# Side-chain swaps in a minibinder against a response regulatory domain

The target was a response regulatory domain-containing protein from candidate-phyla bacteria, possibly a single domain of it.

Target sequence: MSTNSGQRSRMTTSAQRIPHLADLRGYTILVLEDDPDTLELLRAILNACGARVLLADTTHHARGYLHTLRPDLVVSDLALPSEDGLAFVRWLRGHRDPDVARIPVVAVTAFYEDYPPTRATDFAAYFRKPIPIDGFCRTVADLLRERV

Starting 63-residue minibinder: DAIYAYLLSLMVYRLAQARSPEERRRAVREVLKLYRAYGGEDEELFEEMVRFALRIARKWRRR

Modelled complex:
């Protein structure tokens, strides 16, 4: 396991000065969110942690990424106004490749009461908006580190 | 920039939690202090951050 001080003498990055941001370097995260402002906020947070971020504003777009890429984790808003909010997660869990079907999903929604978790979805974590950045980043990092 | 992303997310969080104009103004003032503590001097950039955060927070608030 690499140390956080790594291979260098004293180094300062923005992530090292910001308490509450995690280190997500080396991971790819797919974000599914229909609101372009929220999508950009989530991109900015995850990029600040060092993750590669794939942005999707529809389930069709999200599924398209999985033709050529395999994200390590999905962050999904469940309140998609023109779509079944669980459609992507159901599609993912039904995928023939078990490495794809088991990709952890973190749910994020302003309308949590309208989209309670069920056993069929098996979300790895849930956040109500507004998202607390330190808990969100820590949870994403922990979930990614639990995947060998 | 990680500082910008952190301050923006903090402002959105506090604005979405705020229940009055006074609470919103306090949230903006406190994030402005942090912005300046991190060396931010661009007032126009900060005003854009505030407008963006308000736009997001309004979508996230329930009434």
């Amino acid at each position: 396991m690499s140390t956080n001080s790594g291979q260098r003498s004293r180094m300062t990055t923005s992530a090292q000065r910001i308490p509450h941001l995690a280190d997500l370097r080396g991971y790819t995260i797919l974000v599914l969110e229909d609101d372009p402002d929220t999508l950009e906020l989530l991109r900015a947070i995850l990029n600040a942690c060092g993750a590669r971020v794939l942005l999707a504003d529809t389930t069709h777009h999200a599924r398209g990424y999985l033709h050529t890429l395999r994200p390590d984790l999905v962050v999904s808003d469940l309140a998609l106004p023109s779509e079944d909010g669980l459609a992507f997660v159901r599609w993912l869990r039904g995928h023939r490749d078990p490495d794809v079907a088991r990709i952890p999903v973190v749910a994020v929604t302003a309308f949590y009461e309208d989209y309670p978790p069920t056993r069929a979805t098996d979300f790895a974590a849930y956040f109500r908006k507004p998202i607390p950045i330190d808990g969100f980043c820590r949870t994403v990092a922990d979930l990614l580190r639990e995947r060998v | 920039d990680a500082i910008y992303a952190y301050l923006l997310s903090l402002m959105v969080y506090r604005l979405a939690q705020a229940r009055s104009p006074e609470e919103r103004r306090r949230a903006v003032r406190e994030v402005l202090k942090l912005y300046r503590a991190y060396g931010g001097e661009d007032e126009e950039l900060f005003e854009e951050m505030v407008r963006f955060a308000l736009r997001i927070a309004r979508k996230w608030r329930r009434r």

The site joined a helical face of the target, running from Asp37 to Ala48, with nearby Ile133 and loops around Ile18 and Pro130. The binder met it with helices 1 and 3. All structures and binding effects here were computed rather than measured, and may be mistaken. Each design was compared with the baseline, the best design up to that point.

## Asp1→Glu/Ala2→Glu/Tyr6→Arg/Gln17→Asn

Binder Tyr6 lay against target Ile18, His20 and Ile133, Ala2 against Ala48, and Gln17 against Pro130. Asp1 had no stable partner.

These swaps probably left the binder holding the target far less tightly. Arg6 reached Ile18 and Leu21, while the other new residues only grazed the target. Placing charges on a largely nonpolar patch may have been costly.

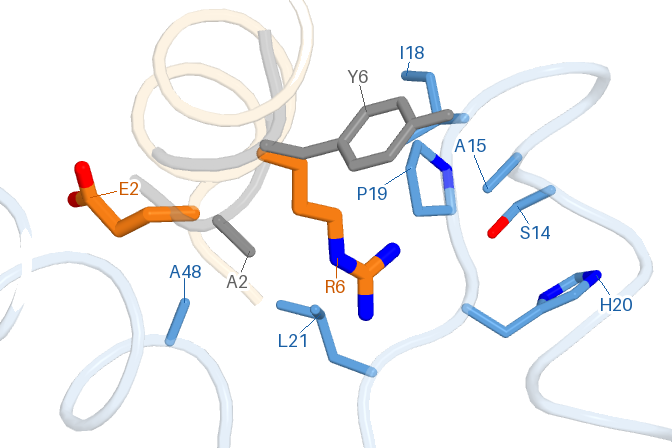
Tyr6→Arg and Ala2→Glu near target Ile18, His20, Leu21 and Ala48, with old side chains gray, new ones orange and target residues blue. Dashes in these pictures mark polar contacts in a single prediction; the text counts only contacts that most of the models share.

## Ser9→Met/Arg55→Tyr/Lys59→Val/Trp60→Met

Binder Ser9 touched target Ile45 and Ile133. Arg55 formed a salt bridge with Asp37, and Lys59 with both Asp35 and Asp37. Trp60 hydrogen-bonded to Thr38 and lay against Leu41 and Lys129 through Ile131.

With these swaps, predicted affinity fell sharply, and no reliable pose emerged. Removing the salt bridges and the large ring together plausibly left helix 3 unanchored.

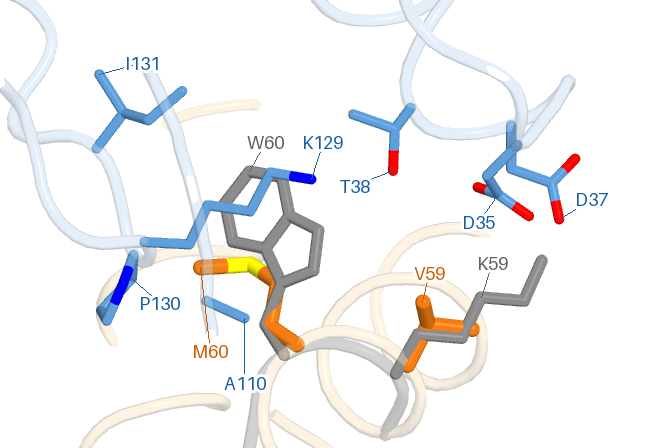
Trp60→Met and Lys59→Val laid onto the earlier pose, near target Asp35, Asp37, Thr38 and Pro130.

## Leu8→Met/Ser9→Phe/Phe52→Tyr/Ile56→Leu

Binder Leu8 touched target Leu41, and Ser9 touched Ile45 and Ile133. Phe52 rested on Asp37 and Glu40, and Ile56 on Asp37 and Leu41.

Following the swaps, the modelled complex was about equally stable. Phe9 added Leu41 and Ile131, Tyr52 hydrogen-bonded to Asp37, and Leu56 added Thr38. The extra contacts brought no net gain, so the baseline stayed.

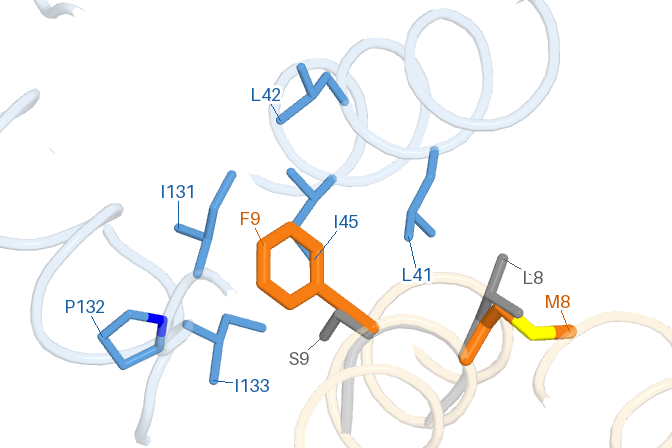
Ser9→Phe and Leu8→Met near target Leu41, Ile45, Ile131 and Ile133.

## Ser9→Gln/Tyr13→Ser/Arg55→Pro

Binder Tyr13 covered target Pro130, Ile131 and Pro132. Ser9 faced Ile45 and Ile133, and Arg55 paired with Asp37.

Relative to the baseline, expected affinity was greatly lowered, and the binder could not be placed with confidence. Serine offers little surface to cover prolines, and Pro55 probably disturbed helix 3 besides removing a charge.

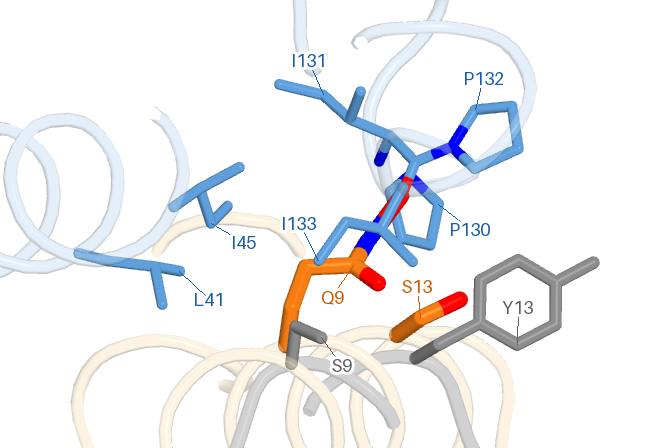
Ser9→Gln and Tyr13→Ser near target Ile45 and Pro130 through Ile133.

## Leu8→Ala/Ser9→Gly/Ala16→Gly/Gln17→Leu

Binder Leu8 touched target Leu41, Ser9 touched Ile45 and Ile133, and Ala16 and Gln17 both met Pro130.

This design had higher predicted affinity and became the baseline. The three shortened residues only brushed the target, while Leu17 rested on Pro130. Tyr6 gained target Leu21, and Phe52 gained Leu41. Helix 1 may have settled more comfortably, and leucine suits a nonpolar proline ring, but no swap was tested alone.

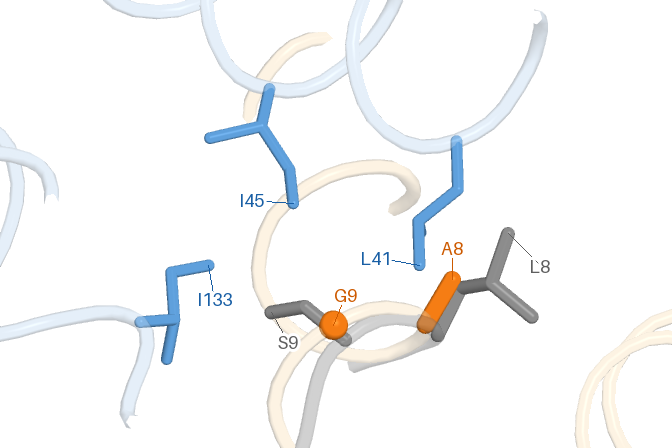
Ser9→Gly and Leu8→Ala near target Leu41, Ile45 and Ile133.

## Met11→Leu/Val12→Ala/Gly40→Leu

Binder Val12 lay against target Leu41. Met11 and Gly40 made no lasting contact.

The swaps probably tightened binding, and all three were carried into the new baseline. Ala12 only skimmed Leu41, and neither new leucine engaged the target. The contacts did not explain the gain, which might have come from the binder's own packing.

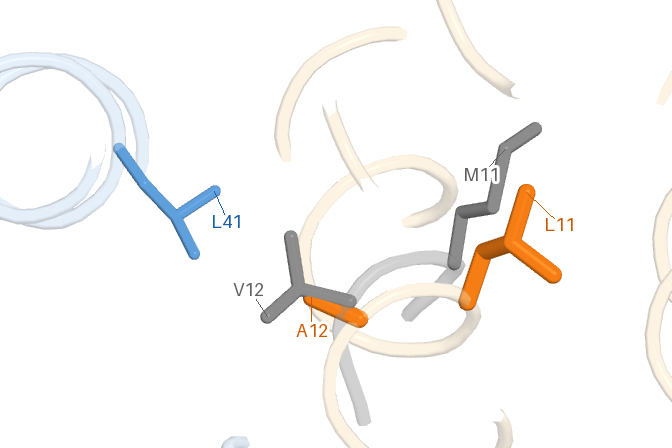
Val12→Ala and Met11→Leu, with target Leu41.

## Ala5→Val/Tyr6→Phe/Tyr38→His

Binder Ala5 touched target Ala44. Tyr6 now lay against Ile18, His20 and Leu21 and hydrogen-bonded to Asp134, while Tyr38 grazed the loop around Ile18.

With these swaps, computed affinity held, and the baseline stayed. Phe6 lacked the hydrogen bond but met Leu21, Ile45, Cys49, Ile133 and Cys137. Val5 added Ile45, and His38 met Ile18. New nonpolar packing may have offset the lost bond and the lost contacts of binder Ala2 and Ile3.

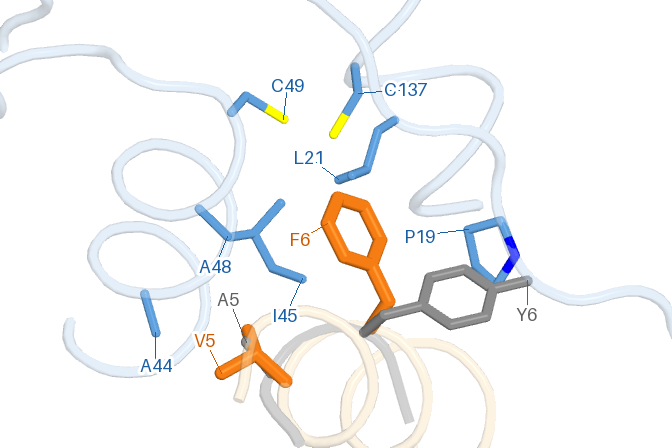
Tyr6→Phe and Ala5→Val near target Leu21, Ala44, Ile45, Cys49 and Cys137.

## Ala2→Phe/Ile3→Asn/Tyr6→Glu/Glu41→Gln

Binder Ala2 touched target Ala48, Ile3 touched Ile18, and Tyr6 linked the Ile18 loop to Asp134. Glu41 had no regular partner.

Following the swaps, the complex was predicted to be less stable. Phe2 added Leu21 and Glu6 hydrogen-bonded to His20, but both Ile18 contacts and the Asp134 bond disappeared. Polar side chains probably covered this patch poorly.

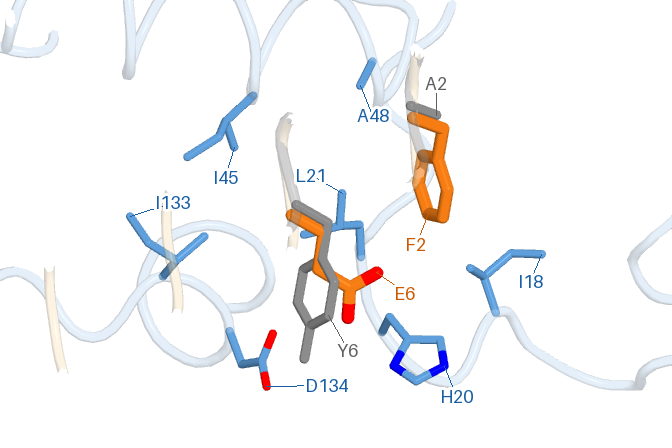
Tyr6→Glu and Ala2→Phe near target Ile18, His20, Leu21, Ala48 and Asp134.

## Tyr13→Pro/Phe52→Leu/Arg55→Pro

Binder Tyr13 covered target Pro130 through Pro132, Phe52 lay on Asp37 and Leu41, and Arg55 paired with Asp37.

Expected affinity dropped far below the baseline's, with no dependable pose. Proline cannot donate a backbone hydrogen bond, so placing one in each binding helix probably distorted both.

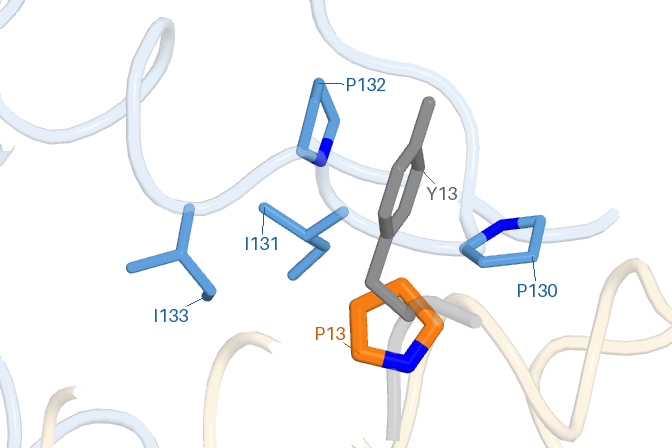
Tyr13→Pro laid onto the earlier pose, near target Pro130 through Ile133.

## Tyr4→Val/Gly16→Ala/Glu41→Thr/Ile56→Val

Binder Gly16 grazed target Pro130, and Ile56 touched Asp37 and Leu41. Tyr4 and Glu41 had no stable contacts.

Predicted affinity was similar, and the baseline stayed. Ala16 rested on Pro130, Val56 lost Leu41, and Lys59 lost its bridge to Asp37 while Arg55 packed against that residue. Small gains and losses may have cancelled.

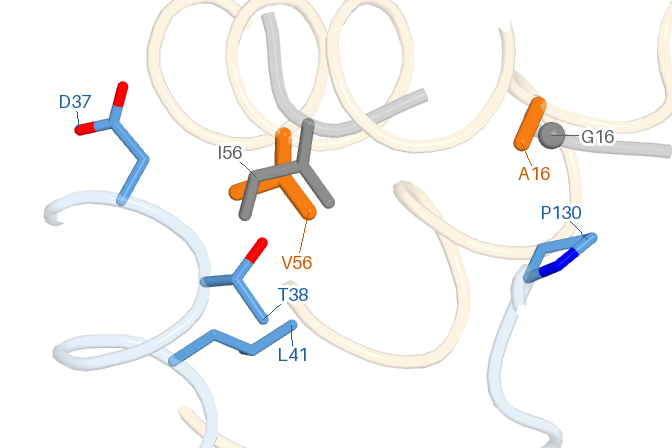
Ile56→Val and Gly16→Ala near target Asp37, Leu41 and Pro130.

## Gly9→Met/Phe52→Tyr/Arg62→Glu

Binder Gly9 lightly touched target Leu41, Ile45 and Ile133, and Phe52 lay on Asp37 and Leu41. Arg62 no longer had a steady partner.

The swaps probably weakened binding greatly. Met9 packed against Leu41, Ile45, Ile131 and Ile133, Tyr52 hydrogen-bonded to the target backbone, and Tyr6 lost its bond to Asp134. Methionine may have shifted helix 1, although Phe9 had been tolerated with different neighbors. Glu62 also brought negative charge toward an acidic region.

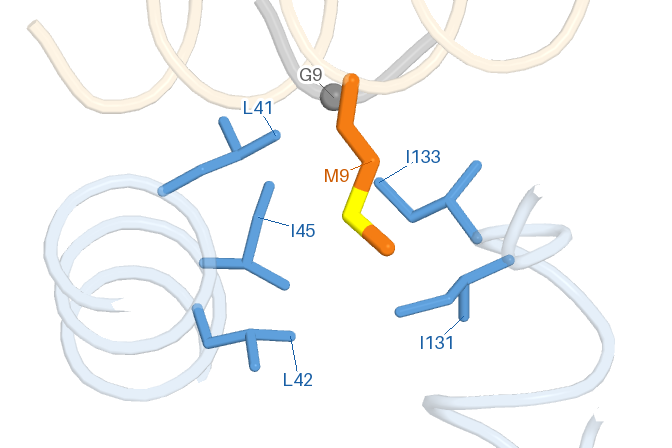
Gly9→Met near target Leu41, Ile45, Ile131 and Ile133.

## Ile3→Val/Arg14→Lys/Glu41→Thr

Of these binder residues, only Ile3 consistently touched the target, at Ile18.

With the swaps in place, modelled affinity held, and the baseline stayed. Val3 kept the Ile18 contact and the other two remained uninvolved, which probably explained the lack of change.

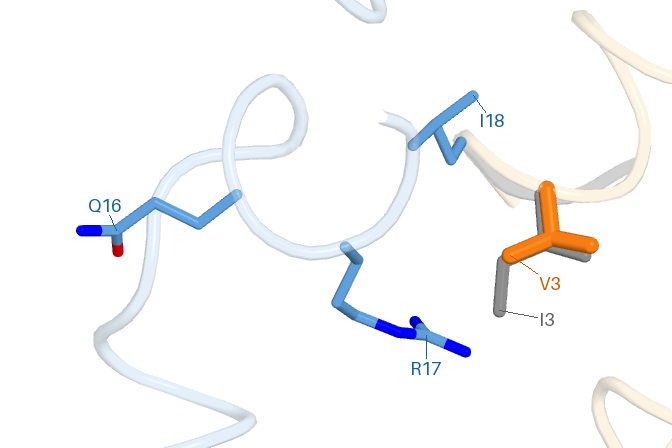
Ile3→Val near target Gln16, Arg17 and Ile18.

## Gly9→Ile/Gly39→Asn/Ile56→Thr

Binder Gly9 grazed target Leu41, Ile45 and Ile133, and Ile56 touched Asp37 and Leu41. Gly39 sat in a loop without lasting contact.

Following the swaps, the computed complex was far less stable, and its pose was uncertain. Branched Ile9 may have fitted badly, and Thr56 would have brought a hydroxyl toward nonpolar Leu41.

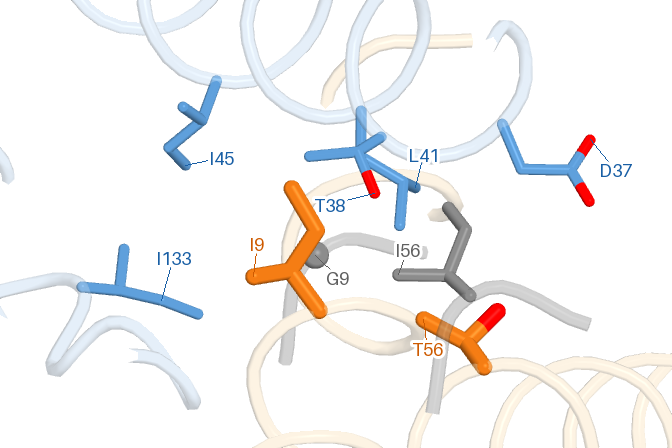
Gly9→Ile and Ile56→Thr near target Asp37, Leu41, Ile45 and Ile133.

## Tyr13→Phe/Arg55→Gln/Ile56→Leu

Binder Tyr13 covered target Pro130 through Pro132, Arg55 paired with Asp37, and Ile56 touched Asp37 and Leu41.

Relative to the baseline, predicted affinity was greatly lowered. Phe13 kept its contacts and Leu56 added Thr38, but Gln55 hardly reached Asp37. The missing salt bridge was the likeliest cause, since Leu56 had been tolerated earlier, though losing tyrosine's hydroxyl could also have mattered.

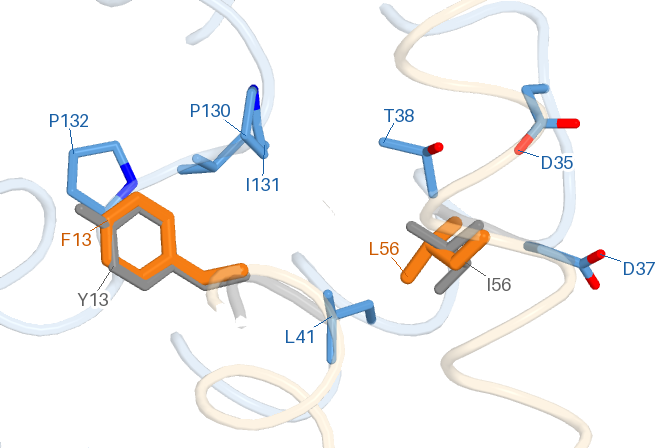
Tyr13→Phe and Ile56→Leu near target Asp37, Thr38, Leu41 and Pro130 through Pro132.

## Gly9→Met/Phe52→Asn/Trp60→Tyr

Binder Gly9 skimmed target Leu41, Ile45 and Ile133, and Phe52 lay on Asp37 and Leu41. Trp60 hydrogen-bonded to Thr38 and spanned from Leu41 to the Pro130 loop.

Expected affinity was much lower, and no convincing pose appeared. Tyrosine probably could not reproduce tryptophan's reach and bonding geometry, but the other swaps may have shared the blame.

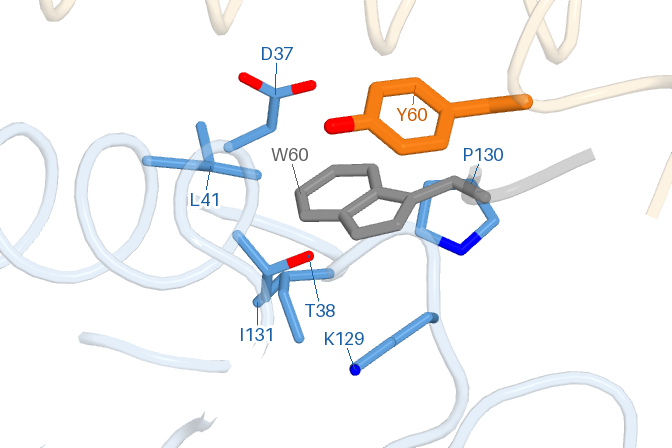
Trp60→Tyr near target Thr38, Leu41 and Lys129 through Ile131.

## Ala2→Trp/Tyr6→Leu/Glu41→Asp

Binder Ala2 touched target Ala48, while Tyr6 met Ile18, His20, Leu21 and Asp134. Glu41 had no stable partner.

These swaps probably loosened binding. Trp2 added Leu21, but Leu6 kept only Leu21 and made no hydrogen bond. Being nonpolar was apparently not enough at position 6, although bulk at position 2 may also have hurt.

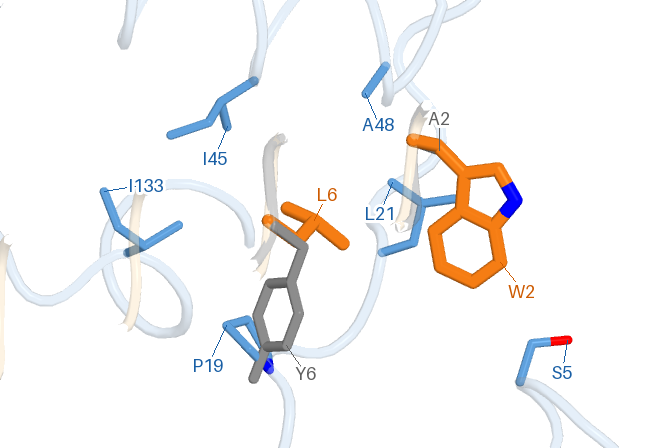
Tyr6→Leu and Ala2→Trp near target Leu21, Ile45, Ala48 and Ile133, with the old binder laid onto the new pose.

## What the target wants from a binder

The best design combined Leu8→Ala/Ser9→Gly/Ala16→Gly/Gln17→Leu with Met11→Leu/Val12→Ala/Gly40→Leu. It was predicted to bind better than the start, with a confidently modelled interface.

Final sequence: DAIYAYLAGLLAYRLGLARSPEERRRAVREVLKLYRAYGLEDEELFEEMVRFALRIARKWRRR

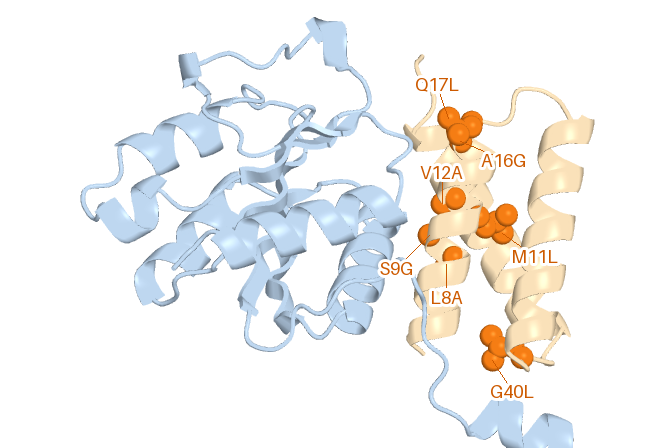
The final complex, with the target pale blue, the binder pale orange and side chains that differ from the start as orange spheres.

Because swaps came in groups, each preference remained an inference. On helix 1, the predictions favored an aromatic ring at binder position 6 near target Leu21, and Tyr13 and Leu17 on the Pro130 loop. Modest nonpolar residues suited positions 2, 3 and 5. Small residues at 8, 9 and 12, facing Leu41 and Ile45, accompanied the gains, although one design tolerated Phe9.

On helix 3, they favored Arg55 and Lys59 opposite the target's Asp35 and Asp37, an aromatic at 52, an aliphatic residue at 56, and Trp60 between Thr38 and the Pro130 loop.

They argued against prolines in the binding helices, charges at position 6, and replacing Tyr13, Arg55 or Trp60. Adding bulk merely to make more contacts brought no predicted gain.